The surface that the binder covers has two parts: the exposed edge of a β-strand at the start of the target chain, and a neighboring helical face where hydrophobic side chains lie among a few charged ones. The target is a YbjN domain-containing protein from an Acidimicrobiaceae bacterium, and the binder is a 92-residue miniprotein.

Target sequence: MFHHETHVLPAPQEDHARFHEHLMRRNRDLVGAAFCIGEEDAVLLVGAVPATTVDDAELDRILGTVWTAIERCFRPALRIGFASRFMG

Starting binder: RRPYRLRLRRFPGASLASRRRDARSGDRYLDRITPEQTLAGRFPIRARVSSPGGPPRVLYVVLPLADSDVPPGPDEEEITLEEFAAEIRALR

Computed backbone of the complex, before any changes:
Amino acid sequence: MFHHETHVLPAPQEDHARFHEHLMRRNRDLVGAAFCIGEEDAVLLVGAVPATTVDDAELDRILGTVWTAIERCFRPALRIGFASRFMG
Amino acid sequence: RRPYRLRLRRFPGASLASRRRDARSGDRYLDRITPEQTLAGRFPIRARVSSPGGPPRVLYVVLPLADSDVPPGPDEEEITLEEFAAEIRALR
């Protein structure tokens, strides 16, 4: 099995419920990957496929999914869970 | 579609397989990508290949969110998608 874990954000500093709700709602838009809570409450984007299926095209699909998810979800989540850090 | 800019994390004097032989040491070294890196728009990816008869094997790459003109650090190597796929297949 090929597992991939992308570290997207540290644990939120504030507005925890709204932060996690945002990420969970975004999970509906994902295929083959999901946001989840990892060690130290960091936000991970995780997925897994059979290792035998991983060729150049499958890896491109995986990285495209990850890159797109981050591009769409990272900044809105940052504005929710880290608002004081970037506005203060 | 944008080409992905991937930076493979390598450790001096060690192959990727040596990180699996000392999982605690490898975890401390590879997983010391601090959460603050993601706030700066650098997203580490832990690629893990597991097989039924052997220990899991891991490698790390970094995916920058925004285009970065900063060159890779001394323990980083920029790689193509094809090279990353070859590294993954070498772990099987």

All structures and outcomes here are computed predictions of the interface, not measurements. Each design adds mutations to the working design, the best binder so far, and is compared with it.

We begin with Arg48Met and Ser50Asp in the binder's second strand, where the original residues make backbone hydrogen bonds to target His3 and Met1, respectively. Taken together, the mutations appear binding-neutral in the prediction. Both bonds survive, while Met48 adds contact with His3, and Asp50 touches Met1 and hydrogen-bonds to His3. Strands pair through their backbones, which probably explains the tolerance.

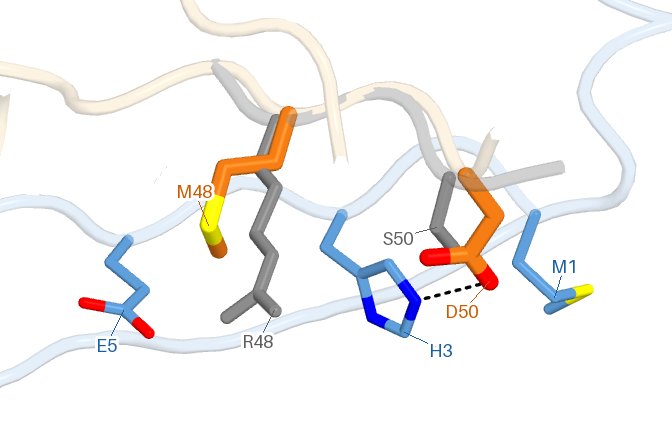
Arg48Met and Ser50Asp beside target Met1, His3 and Glu5, with old side chains gray, new ones orange and target residues blue. In every panel, a dashed line is a polar contact in that particular model; the discussion ignores those that don't recur across predictions.

Next come Arg1Gln and Tyr4Asn. Arg1 only grazes target Gly64 and Trp67, whereas Tyr4, in the first strand, rests against Leu63 and Trp67. Predicted binding is essentially unchanged from the working design. Gln1 still grazes Trp67, Asn4 makes no lasting contact, and binder Leu6 loses Leu63. This hydrophobic patch seems to contribute less than its appearance suggests.

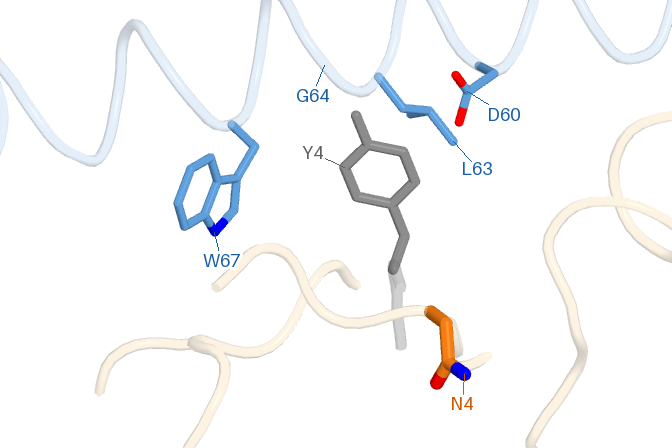
Tyr4Asn with target Asp60, Leu63, Gly64 and Trp67.

Val49Ile changes a strand residue that brushes target Met1, Phe2 and Ala51, and Ala85Tyr changes a fourth-helix residue that lies against Asp56. For this pair, modelled binding holds steady. Ile49 meets Phe2, and Tyr85 contacts Asp56 and Leu59 and hydrogen-bonds to Asp60. However, binder Leu81 and Phe84 both lose Leu59, so the large ring may simply trade one set of contacts for another.

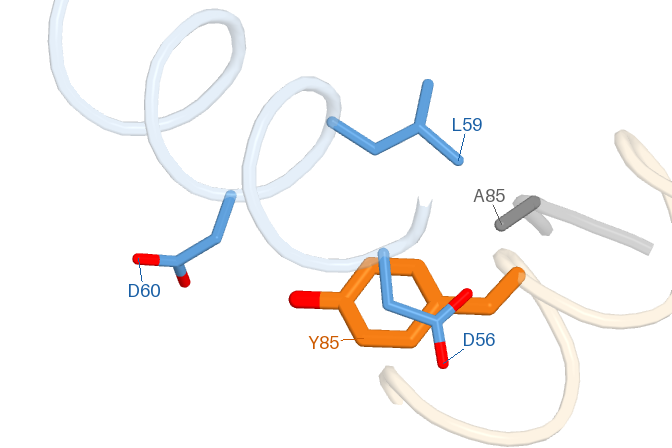
Ala85Tyr with target Asp56, Leu59 and Asp60.

Consider Leu39Ala with Val49Pro. Leu39, in the third helix, nestles against target Pro10, Phe82 and Phe86, while Val49 has only its glancing contacts. The variant's predicted affinity is lower than the working design's. Ala39 touches only Phe74, Pro49 makes no stable contact, and binder Ser50 loses its backbone bond to Met1. Either mutation could be responsible: alanine fills little hydrophobic space, and proline tends to disrupt strands.

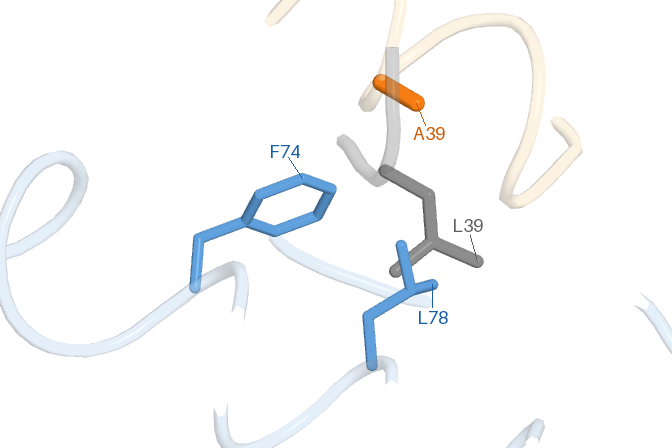
Leu39Ala with target Phe74 and Leu78, the old binder laid onto the new pose.

Ile45Leu and Ser50Thr both fall in the pairing strand, where Ile45 touches target Thr6 and Ser50 bonds to the backbone of Met1. The model classes this design as affinity-preserving. Leu45 contacts His4 instead, and Thr50 keeps the backbone bond. These conservative exchanges apparently leave the pairing intact.

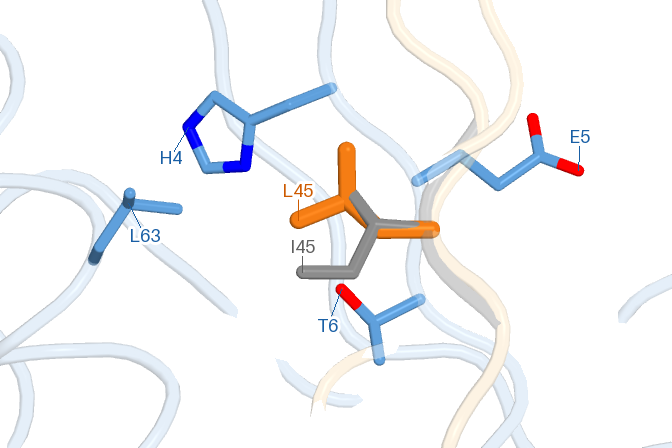
Ile45Leu with target His4, Glu5, Thr6 and Leu63.

Now take Tyr4His with Pro44Ala. Tyr4 contacts target Leu63 and Trp67, and Pro44 both lies against His7 and bonds to its backbone. Together, the mutations appear to disfavor predicted binding. Binder His4 makes no lasting contact, and Ala44 keeps the hydrogen bond but loses the packing. Since Asn4 gave up the same contacts harmlessly, suspicion falls on losing the proline ring, although no design isolates it.

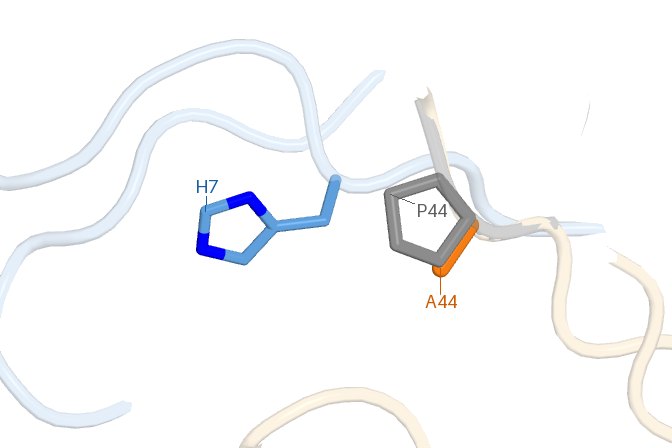
Pro44Ala beside target His7.

Thr38Tyr and Leu81Met alter the third and fourth helices. Thr38 touches target His7 and Val8 and hydrogen-bonds to the Val8 backbone, while Leu81 contacts Leu59 and Asp60. The result is predicted to be a poorer binder than the working design. Tyr38 spreads across His7, Val8, Leu9, Pro10 and Phe74 but loses the hydrogen bond, and Met81 adds Leu63. More contact need not help, perhaps because a bulky ring cannot replace a small, well-placed hydroxyl.

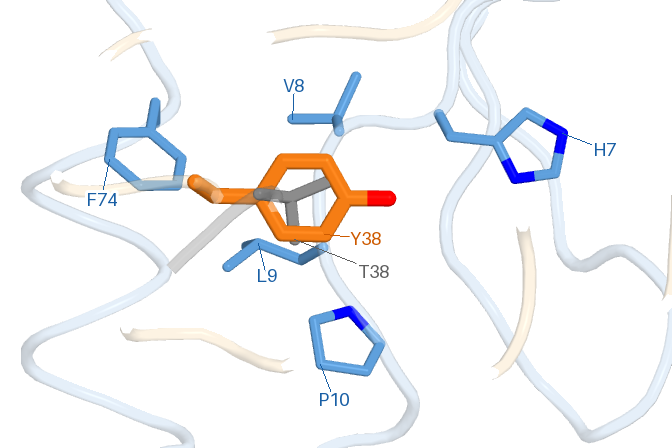
Thr38Tyr with target His7, Val8, Leu9, Pro10 and Phe74.

Ala14Ser changes a loop residue with no lasting target contact, and Leu65Pro a third-strand residue that skims target Ile70 and Glu71. Computed binding stays about level. Ser14 remains uninvolved, Pro65 meets Trp67, and the binder's third helix exchanges some contacts for others. Both positions seem peripheral.

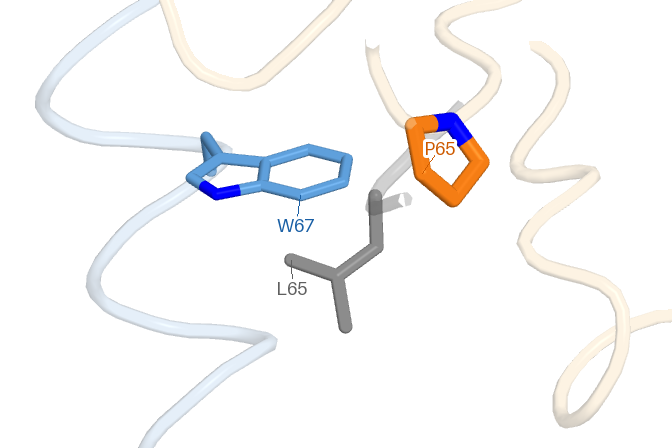
Leu65Pro beside target Trp67, the old binder laid onto the new pose.

Thr38Val and Ser50Lys replace the residues that hydrogen-bond to the backbones of target Val8 and Met1. Relative to the working design, expected affinity falls. Lys50 keeps its bond, but Val38 loses His7 and Val8 and touches only Phe74. Valine has nearly threonine's shape without its hydroxyl, so this again suggests that the hydroxyl matters, though the lysine may share the blame.

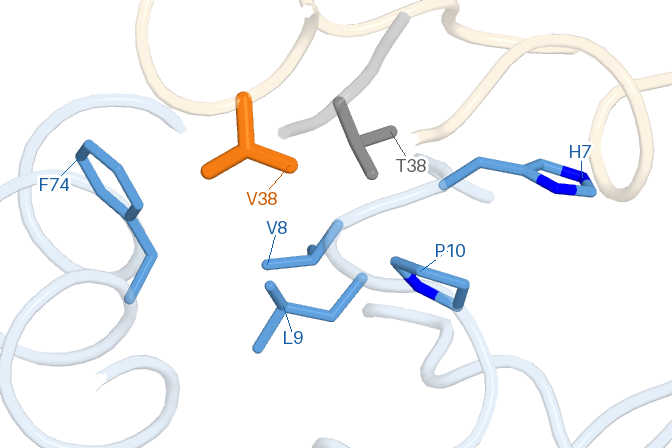
Thr38Val with target His7, Val8, Pro10 and Phe74.

Next, Leu39Val shortens the side chain facing target Pro10, Phe82 and Phe86, and Arg48Tyr changes the backbone partner of His3. The variant is predicted to preserve affinity. Val39 contacts Leu78 and Phe86, while Tyr48 keeps the backbone bond and leans against His3. Valine may retain enough hydrophobic bulk here where alanine does not.

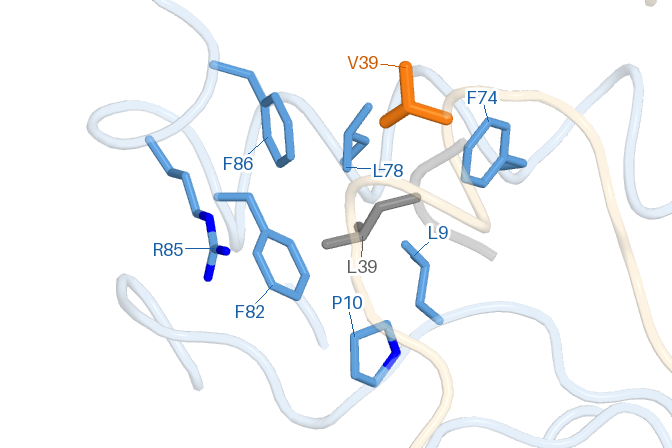
Leu39Val with target Pro10, Phe74, Leu78, Phe82 and Phe86.

Pro64Leu lies in the third strand and Gly73Asp in a loop, and neither original residue has a lasting target contact. Taken together, they appear to favor predicted binding strongly, and this becomes the working design. Neither new residue engages the target. Elsewhere, binder Ile33 gains target His7 and Pro35 gains Phe82 and Arg85, but those same gains accompanied the unfavorable Leu39Ala design, so the contacts do not explain the result. An effect on the binder's own conformation is possible.

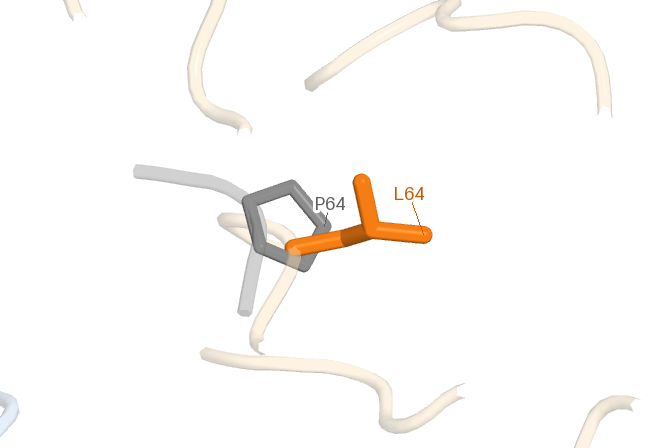
Pro64Leu, with no target residue near enough to be drawn.

On this background come Phe43Val and Glu82Lys. Phe43, in the pairing strand, contacts target Val8, Ile70 and Phe74, while Glu82, in the fourth helix, sits against the like-charged Asp56. The pair is predicted to leave binding about the same. Val43 touches Thr6 and Ile70, and Lys82 forms a salt bridge with Asp56, while binder Arg89 loses its own bridge to that residue. One positive partner may simply be replacing another.

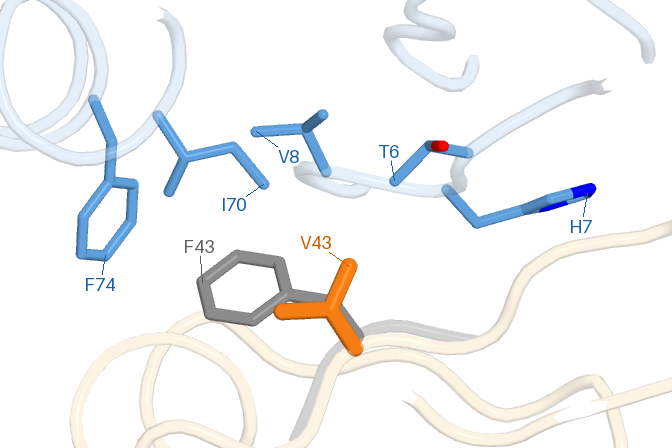
Phe43Val with target Thr6, Val8, Ile70 and Phe74.

Arg46Tyr changes the backbone partner of target Glu5, and Arg92Tyr changes the terminal residue, which touches Ala51 and Thr52 and hydrogen-bonds to their backbones. Modelled binding is steady. Tyr46 maintains the strand pairing, and Tyr92 keeps the packing without the hydrogen bonds. Such bonds from a flexible chain end may be worth little.

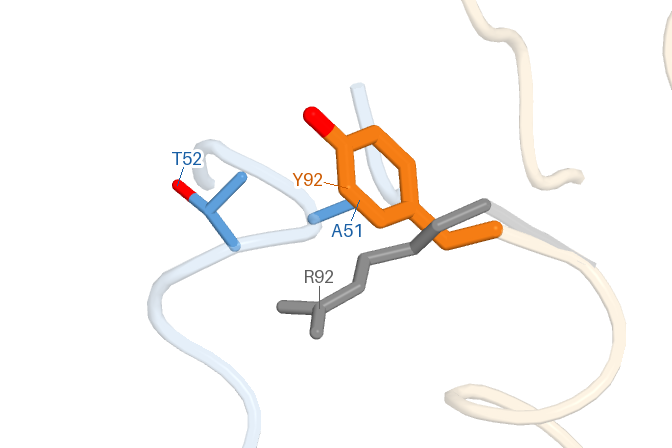
Arg92Tyr with target Ala51 and Thr52.

In Ile45Met with Leu81Glu, the original residues contact target Thr6 and the Asp56, Leu59 and Asp60 patch, respectively. Predicted affinity is similar to the working design's. Met45 keeps Thr6 and reaches Leu63, while Glu81 touches Leu63 and the like-charged Asp60. Added packing may offset the repulsion. Binder Thr38 also loses its bond to Val8, a caution against treating that bond as indispensable.

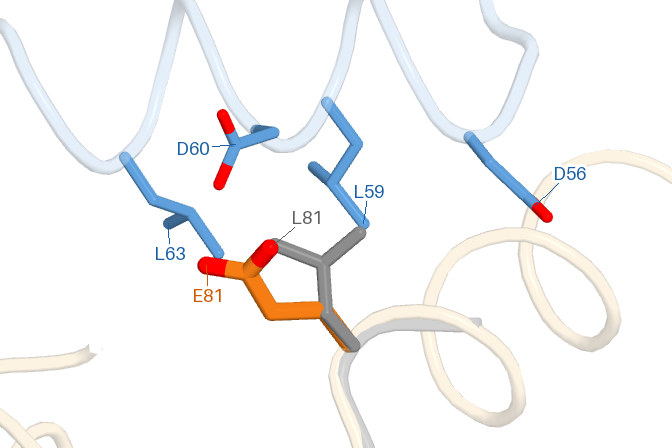
Leu81Glu with target Asp56, Leu59, Asp60 and Leu63.

Ile33Val trims a loop residue lying against target His7, and Ser50Thr again changes the backbone partner of Met1. The model classes the pair as affinity-enhancing, and it becomes the working design. Both contacts persist unchanged, so they do not explain the gain. Threonine's preference for strands might help, but it brought no improvement alongside Ile45Leu, and neither mutation can be credited alone.

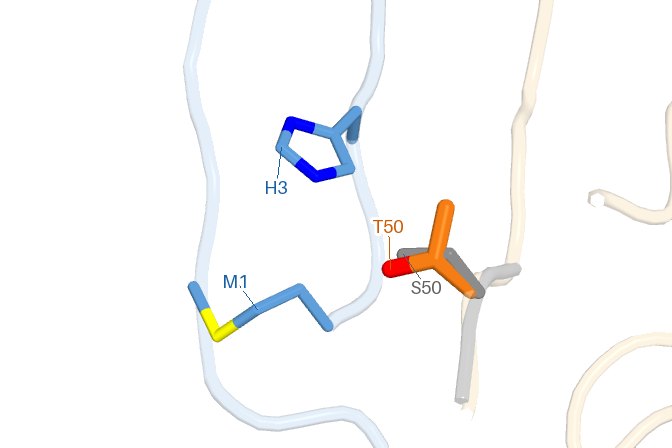
Ser50Thr with target Met1 and His3.

Phe43Ile replaces the ring that meets target Val8, Ile70 and Phe74, and Arg89Gly removes the fourth-helix side chain that forms a salt bridge with Asp56. Together, they appear to disfavor predicted binding. Ile43 retains only Ile70, and Gly89 makes no stable contact. Because valine was tolerated at position 43 when Lys82 supplied a bridge, the likelier cause is leaving Asp56 without a positive partner, perhaps compounded by glycine weakening the helix.

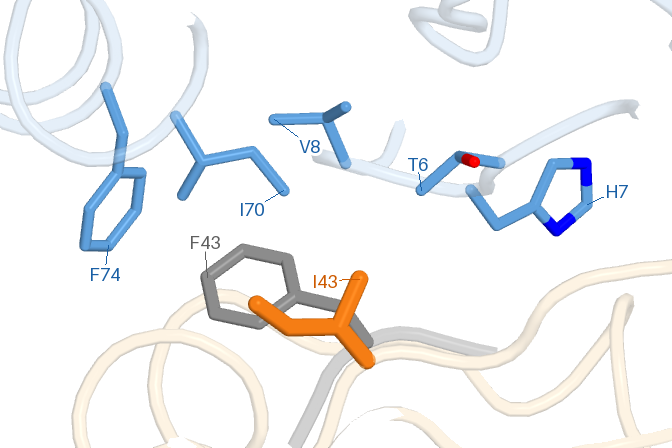
Phe43Ile with target Thr6, Val8, Ile70 and Phe74.

The best design overall carries Ile33Val, Ser50Thr, Pro64Leu and Gly73Asp. It is predicted to bind far better than the starting binder, with a confidently modelled interface.

Final binder: RRPYRLRLRRFPGASLASRRRDARSGDRYLDRVTPEQTLAGRFPIRARVTSPGGPPRVLYVVLLLADSDVPPDPDEEEITLEEFAAEIRALR

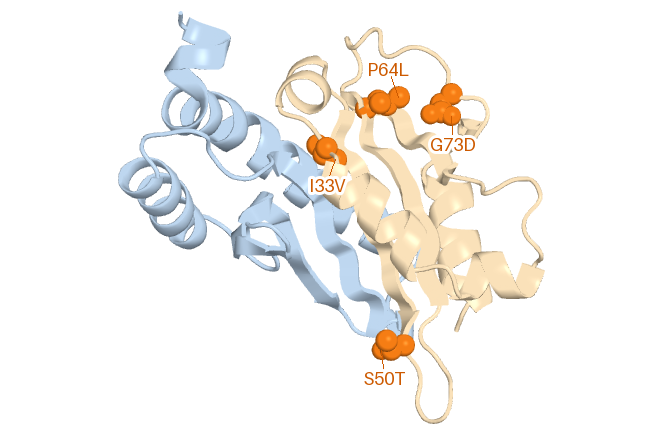
The whole final complex, with the target pale blue, the binder pale orange and side chains that differ from the start as orange spheres.

For this target, the predictions favor a binder strand that pairs through positions 44, 46, 48 and 50 with the backbones of target His7, Glu5, His3 and Met1. Side chains at 46 and 48 can vary, while proline seems worth keeping at 44 and avoiding at 49. In the third helix, they favor a small hydroxyl-bearing residue at 38 beside target Val8, rather than tyrosine or valine, and a hydrophobic residue larger than alanine at 39, facing Phe74, Leu78 and Phe86. Position 43 stays hydrophobic against target Ile70 in every variant.

In the fourth helix, binder Phe84 and Ile88 cover target Leu59, and the predictions favor a positive partner for Asp56, at 89 or 82, and avoiding glycine at 89. Finally, they favor keeping Val33 with Thr50, and Leu64 with Asp73. The latter pair brings the largest predicted gain without touching the target, so extra contacts alone are a poor guide to improvement.